Engineer: The target is a GGDEF domain-containing protein from Betaproteobacteria, possibly just one domain of it. Its site combines a helical face with nearby strands and loops.

Target sequence: MTEDLAALDRFTTVLEWLLAVRERRIELANVVLIHVCFHDRQRLGDAYGASEAHHMLAELGNRLRQAFRKSDLVARDGTDFWILIPYEVPATVTERVATLVDMAAKDGLDIVDRDIGFYSLAGTDSGDEAFTSAAAFLDYLKQHEQTTYRWQHVQLAT

Starting minibinder: MKRYELTFQFSKFPHPHTLIVTEDDDGELSLDRFMSNGKSLPSSDLPPWVIDIFVEHARQQLKEMN

This is the structural model for those sequences.
């Protein structure tokens, strides 16, 4: 059973639709994308081996899934975790994500840098950025990620 | 009971996006399936808040056709 692949496939399919409808006048209110990432996948594999590194990341994924509502979308792609929620991020949610990431770091993932980003998908597409898929959009976000240990709410260019 | 196949072409994406919706006798819409880029998701695989967004878009499209 490849539940991780099904979850990622469902996540990216939904994300693509959400990005597409932003071209029309229907506004996306209160949709937030959360990105948790650990940099340097190779260093994790070198230090722990592929199987143990995967287990550590999968365990964080399980804890994130349990910390969010059943209706929230949670997906993992390698060392990246992506979460879509239909509400503004309360401080308690921000703190919970930070705590889970810190716990995973203390369990061994602290040998690599980590970041947490928050992105609002509210509003409509201004047409300033070109991407042709959800994957391209996610790559764009990773390239424009502000490296910070603290939480940030980043509006996408509109 | 009516069934609609609503196909959308967006400027940023090279493939169409399709919603399959059913309108009951009271005029209420429900999502049956979403299809895009060779992928198909039944509404049972989607959280309610996503379904609500899809249905609202379908409702707007149907109003524009009238």
């Amino acid at each position: 059973m490849t539940e991780d692949l099904a979850a990622l496939d469902r996540f990216t399919t939904v994300l693509e639709w959400l990005l597409a409808v932003r071209e029309r006048r229907i506004e996306l209110a209160n949709v937030v994308l959360i990105h948790v990432c650990f940099h340097d996948r190779q260093r994790l594999g070198d230090a722990y081996g592929a199987s143990e590194a995967h287990h550590m990341l999968a365990e964080l994924g399980n804890r994130l899934r349990q910390a969010f509502r059943k209706s929230d979308l949670v997906a993992r792609d390698g060392t990246d975790f992506w979460i879509l929620i239909p509400y503004e991020v309360p401080a308690t949610v921000t703190e919970r994500v930070a705590t889970l990431v810190d716990m995973a770091a203390k369990d061994g993932l602290d040998i690599v840098d980590r970041d947490i980003g928050f992105y609002s998908l509210a509003g409509t597409d201004s047409g300033d950025e070109a991407f042709t898929s959800a994957a391209a959009f996610l790559d764009y976000l990773k390239q424009h990620e502000q490296t910070t240990y603290r939480w940030q709410h980043v509006q996408l260019a509109t | 009971m009516k069934r609609y196949e609503l196909t959308f072409q967006f400027s940023k994406f090279p493939h169409p996006h399709t919603l399959i919706v059913t309108e009951d006798d009271d005029g209420e819409l429900s999502l049956d399936r979403f299809m895009s880029n060779g992928k198909s998701l039944p509404s049972s695989d989607l959280p309610p808040w996503v379904i609500d967004i899809f249905v609202e878009h379908a409702r707007q499209q149907l109003k524009e056709m009238n």

Analyst: Every structure and effect here is computed rather than measured, with outcomes resting on how a prediction model scores the interface.

Engineer: Each mutant builds on the incumbent, the best design so far. What do M1P, M35E and W49Y do?

Analyst: They are predicted to strengthen binding and are kept. On the binder's helix, W49 hydrogen-bonds to the backbone of target S71. The smaller Y49 bonds to that of L84 and I85 instead, still lying against V31 and P86. Binder P1 stays off the interface and strand residue E35 only grazes target W17, so tyrosine is a plausible cause, though it isn't isolated.

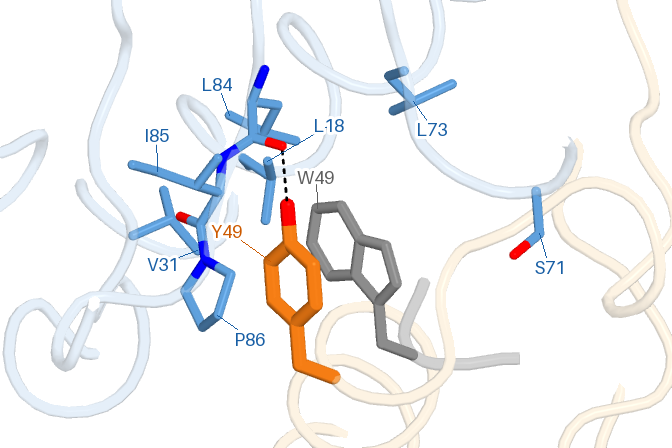
W49Y near target S71, L84, I85 and P86, with the old side chain gray, the new one orange and target residues blue. Each close-up shows one of several predicted models, with close polar atoms joined by dashes; the text counts only contacts that most of the models share.

Engineer: What about Q61A, farther along the helix?

Analyst: It scores below the incumbent. Glutamine brushes target R24 and R25, while alanine reaches neither. Binder H57 also loses its hydrogen bond to R25, suggesting that Q61 helps seat this end of the helix.

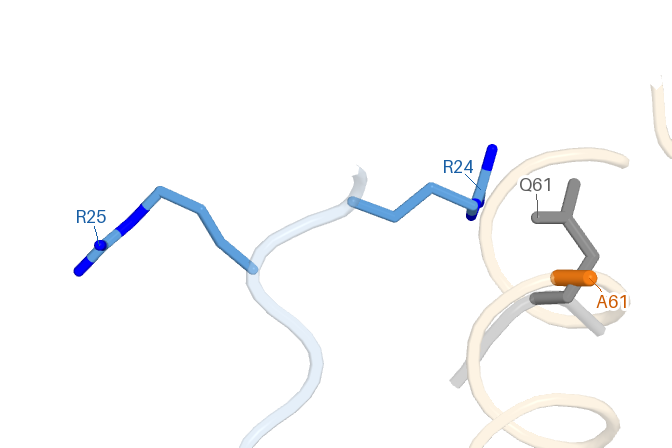
Q61A beside target R24 and R25.

Engineer: And H15G and L46W in the loops, with Y49L?

Analyst: Computed binding goes down sharply. Glycine cannot replace H15's side-chain bond to target E16, and leucine lacks tyrosine's hydroxyl. The binder isn't placed reliably, however, so its new contacts are unknown.

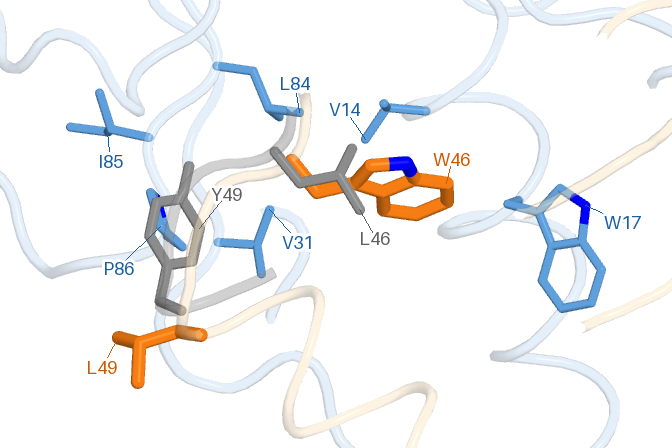
Y49L and L46W with target V14, W17, V31 and P86.

Engineer: How do L19I, D45E and I53L fare?

Analyst: They are predicted to weaken binding. Strand position 19 still meets target W17, and loop position 45 remains peripheral. On the helix, I53 rests against target L18 and L28, which leucine only skims, so branching may matter for this hydrophobic patch.

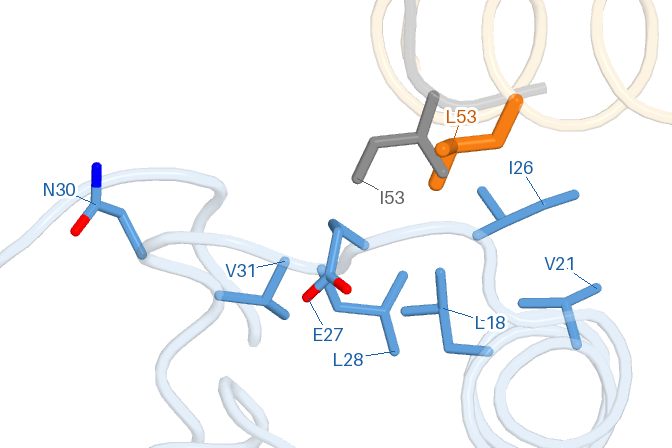
I53L among target L18, I26, E27 and L28.

Engineer: Suppose the loops take F10L, F13W and P47D?

Analyst: That mutant is far inferior by the score. Binder L10 loses contact with target E23, while W13 gains a hydrogen bond to it. P47 lies against target S71 and L73; aspartate forms a salt bridge with R69 but approaches the negative D72. Binder Y49 loses its backbone bonds, which may outweigh the gains.

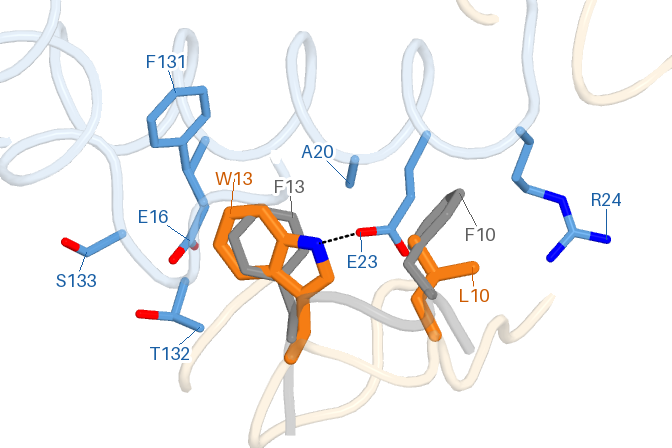
F13W and F10L near target E16, A20, E23 and R24.

Engineer: What of F8L and L41Q in the strands, with I53L?

Analyst: They are predicted to diminish binding greatly. Position 8 keeps target W17, and Q41 keeps T13 while adding a hydrogen bond to D9. But binder positions 53 and 54 both lose target L18, and Y49's backbone bonds disappear. An added polar contact seems poor compensation.

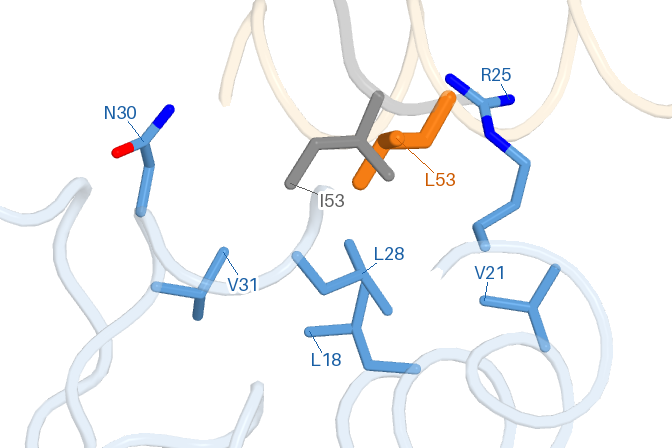
I53L near target L18, V21 and L28.

Engineer: And F8I, H17N and L46F?

Analyst: They score far below the incumbent. Both strand changes retain contact with target W17, and loop residue F46 meets R10 and V14, where leucine made only light contacts. The cost may lie elsewhere, as binder K12 and H57 lose hydrogen bonds to target E23 and R25.

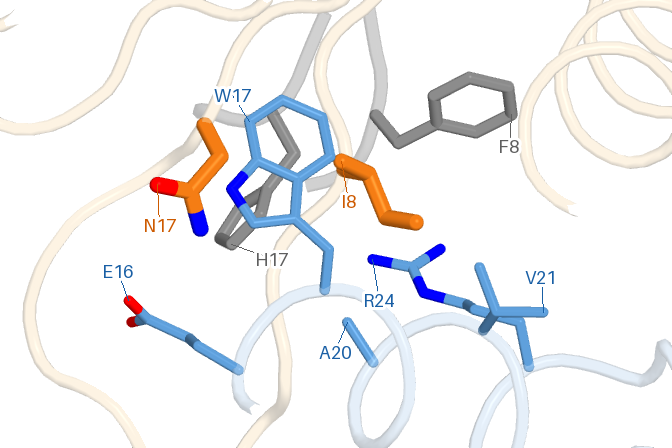
F8I and H17N around target E16, W17 and A20.

Engineer: What does Y49L do alone?

Analyst: Computed binding drops steeply. Leucine keeps target P86 but loses V31 and I85, and its side chain cannot hydrogen-bond to the target's strand. This isolates position 49, where tyrosine's reach and hydroxyl probably both help.

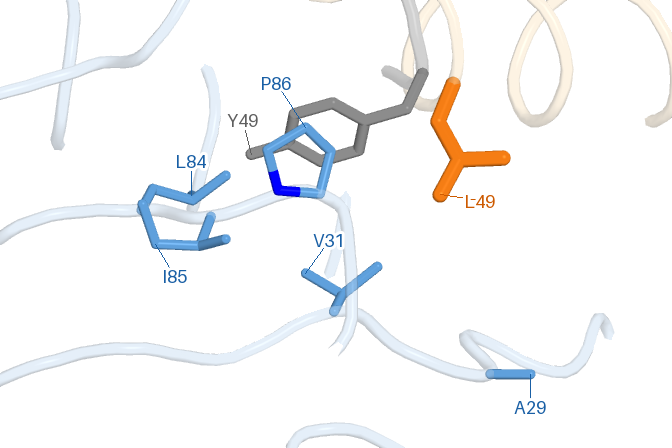
Y49L beside target V31, L84, I85 and P86.

Engineer: And H17I, in the second strand?

Analyst: It is predicted to weaken binding greatly. Both side chains contact target W17, but with isoleucine, neighbouring binder H15 loses its bond to target E16. Histidine's flat, polar ring may suit this spot between an aromatic and an acid.

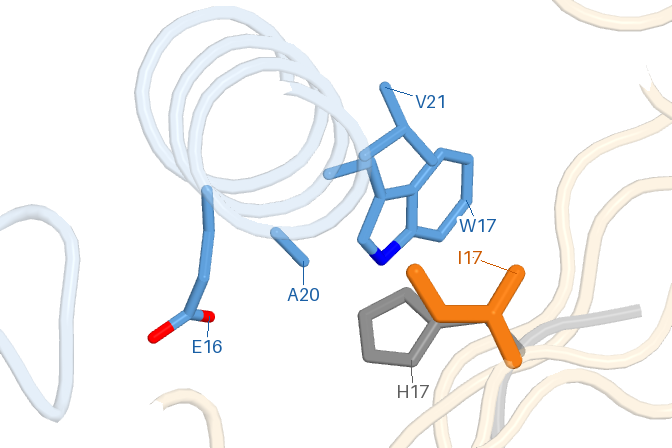
H17I next to target E16 and W17.

Engineer: How about F34W, in the third strand?

Analyst: It scores far lower. Phenylalanine covers target T13, V14 and W17. Tryptophan loses V14, and binder H15 and Y49 lose their hydrogen bonds, as though the larger ring displaces the binder.

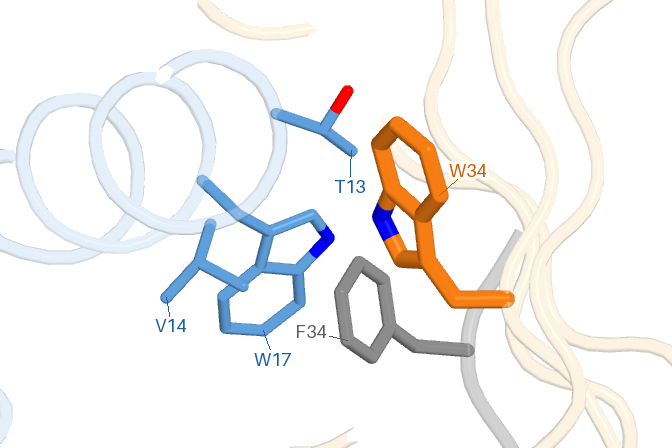
F34W against target T13, V14 and W17.

Engineer: What follows from K12V and F13K in a loop, with F54L in the helix?

Analyst: Computed binding goes down a long way. Binder V12 loses the backbone bond to target E23. K13 gains a salt bridge with target E16 but gives up phenylalanine's contacts with L19, T132 and S133. L54 keeps target W17 and loses L18 and V21. Reduced aromatic coverage is a likely cost.

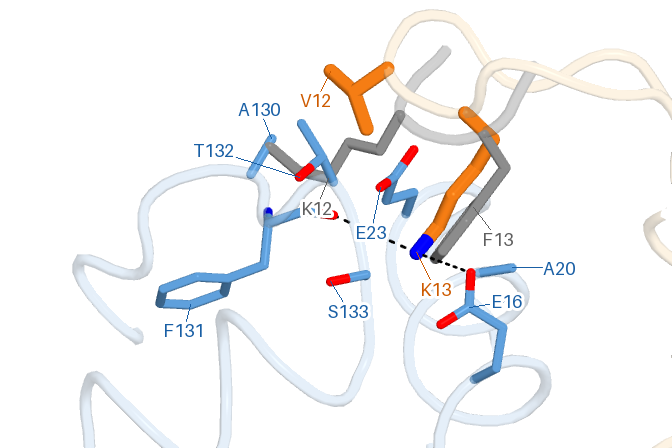
F13K and K12V near target E16, E23 and F131.

Engineer: And Q60E, on the helix?

Analyst: It is far inferior by the score. Glutamine hydrogen-bonds to target R25, whereas glutamate holds no lasting contact, and binder F54 loses target L18 and V21. An acid might be expected to suit arginine, and the contacts don't explain why it doesn't here.

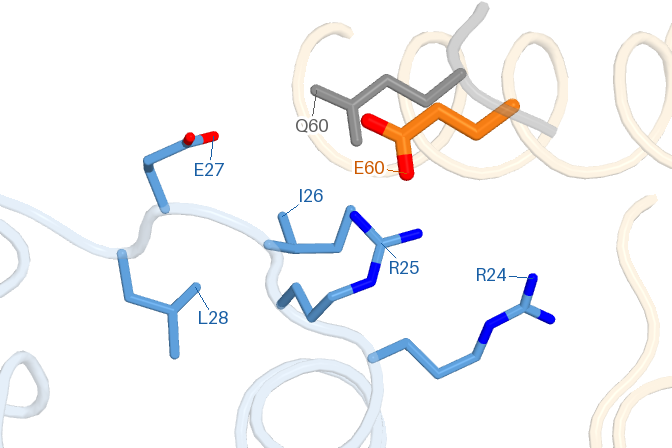
Q60E near target R24, R25 and E27.

Engineer: What about D45Q and P47I before the helix, with E64D near its end?

Analyst: They are predicted to diminish binding sharply. Q45 gains a hydrogen bond to target R10, but the shorter D64 loses glutamate's salt bridge with R25. I47 trades target L73 for D72 and I85, while binder Y49 loses its backbone bonds. Proline's rigidity may help position that tyrosine.

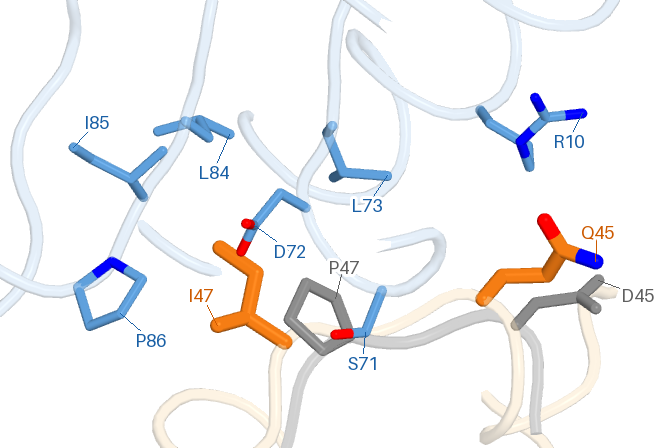
P47I and D45Q near target R10, S71, D72 and I85.

Engineer: How does the loop change Q9K fare?

Analyst: It is predicted to boost binding and becomes the incumbent. Glutamine's backbone bond to target R24 goes, and lysine has no stable partner. The benefit may be indirect, since binder K12 and E35 gain backbone-mediated hydrogen bonds with target E129 and W17.

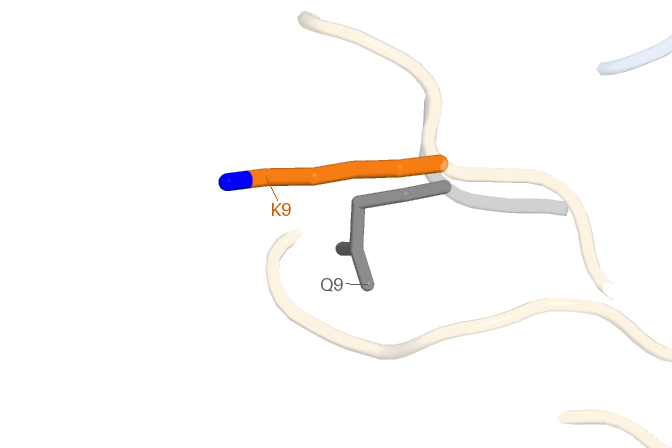
Q9K, with no target residue close enough to be drawn.

Engineer: From there, what do K9R, F34M and H57L do?

Analyst: They score above the incumbent, and all carry forward. On the helix, L57 gives up histidine's bond to target R25 but keeps V21 and R24 and adds I26, a plausible hydrophobic match. Flexible M34 retains target W17 without V14, and R9 only brushes R24. No single change can take the credit.

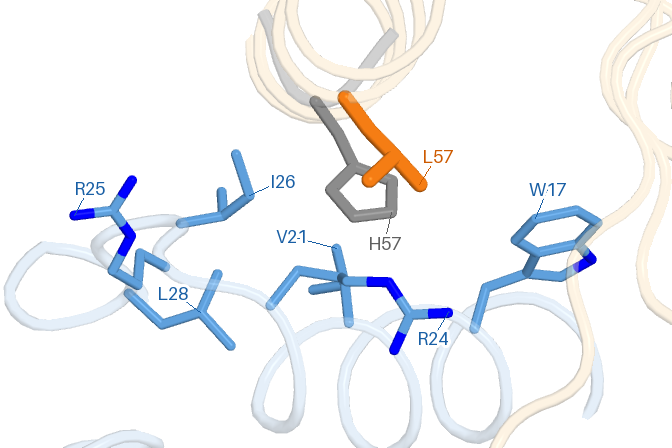
H57L among target V21, R24, R25 and I26.

Engineer: And H17N, I53V and L57Y?

Analyst: Computed binding goes down markedly. Binder N17 keeps target W17 but loses histidine's hydrogen bond to E16. V53 adds target L18, while the bulkier Y57 bonds to R24 and leaves I26. Losing the E16 and I26 contacts may be responsible, but neither is isolated.

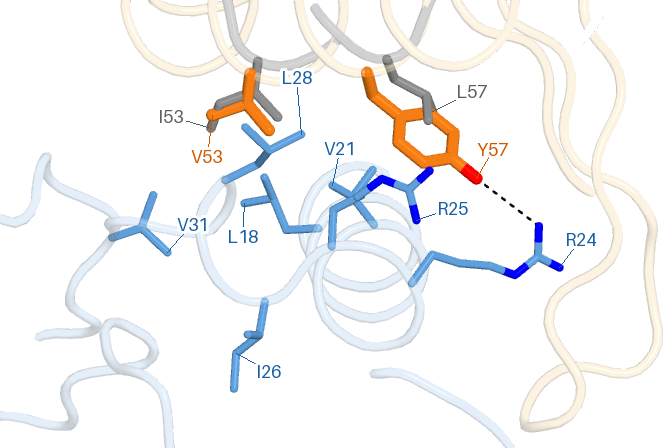
L57Y and I53V near target L18, R24, I26 and L28.

Engineer: Which design is best overall?

Analyst: The one carrying M1P, Q9R, F34M, M35E, W49Y and H57L. It scores far above the start, and its interface is predicted with confidence.

Final sequence: PKRYELTFRFSKFPHPHTLIVTEDDDGELSLDRMESNGKSLPSSDLPPYVIDIFVELARQQLKEMN

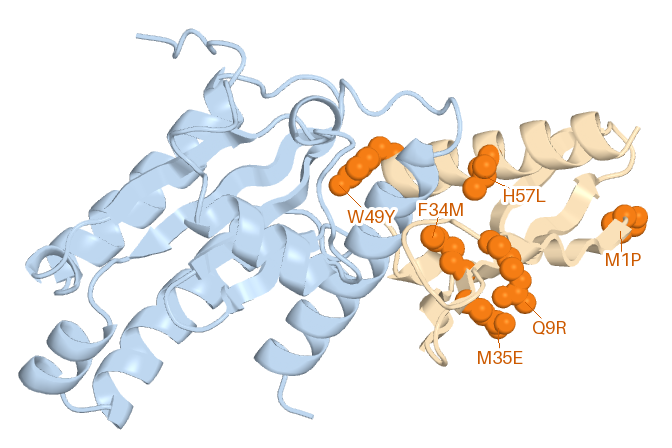
The final complex, with the target pale blue, the binder pale orange and side chains that differ from the start as orange spheres.

Engineer: So what does this target want from a binder?

Analyst: The predictions favor close cover of target W17 by binder H17, L19, M34 and F54, with a tyrosine at 49 reaching the target's backbone at L84. Single changes support Y49 and H17, along with glutamines at 60 and 61 and lysine over glutamine at 9.

Combined changes suggest, less firmly, phenylalanines at 10, 13 and 54, proline at 47, isoleucine at 53 and leucine at 57. Hydrogen bonds from binder S11, K12, H15 and H17 to target E23 and E16 complete the modelled fit.

The predictions disfavor leucine at 49, isoleucine at 17, tryptophan at 34, glutamate at 60 and alanine at 61. They also warn against judging a change by its new hydrogen bond or salt bridge, because many lower-scoring mutants gain one while loosening contacts elsewhere.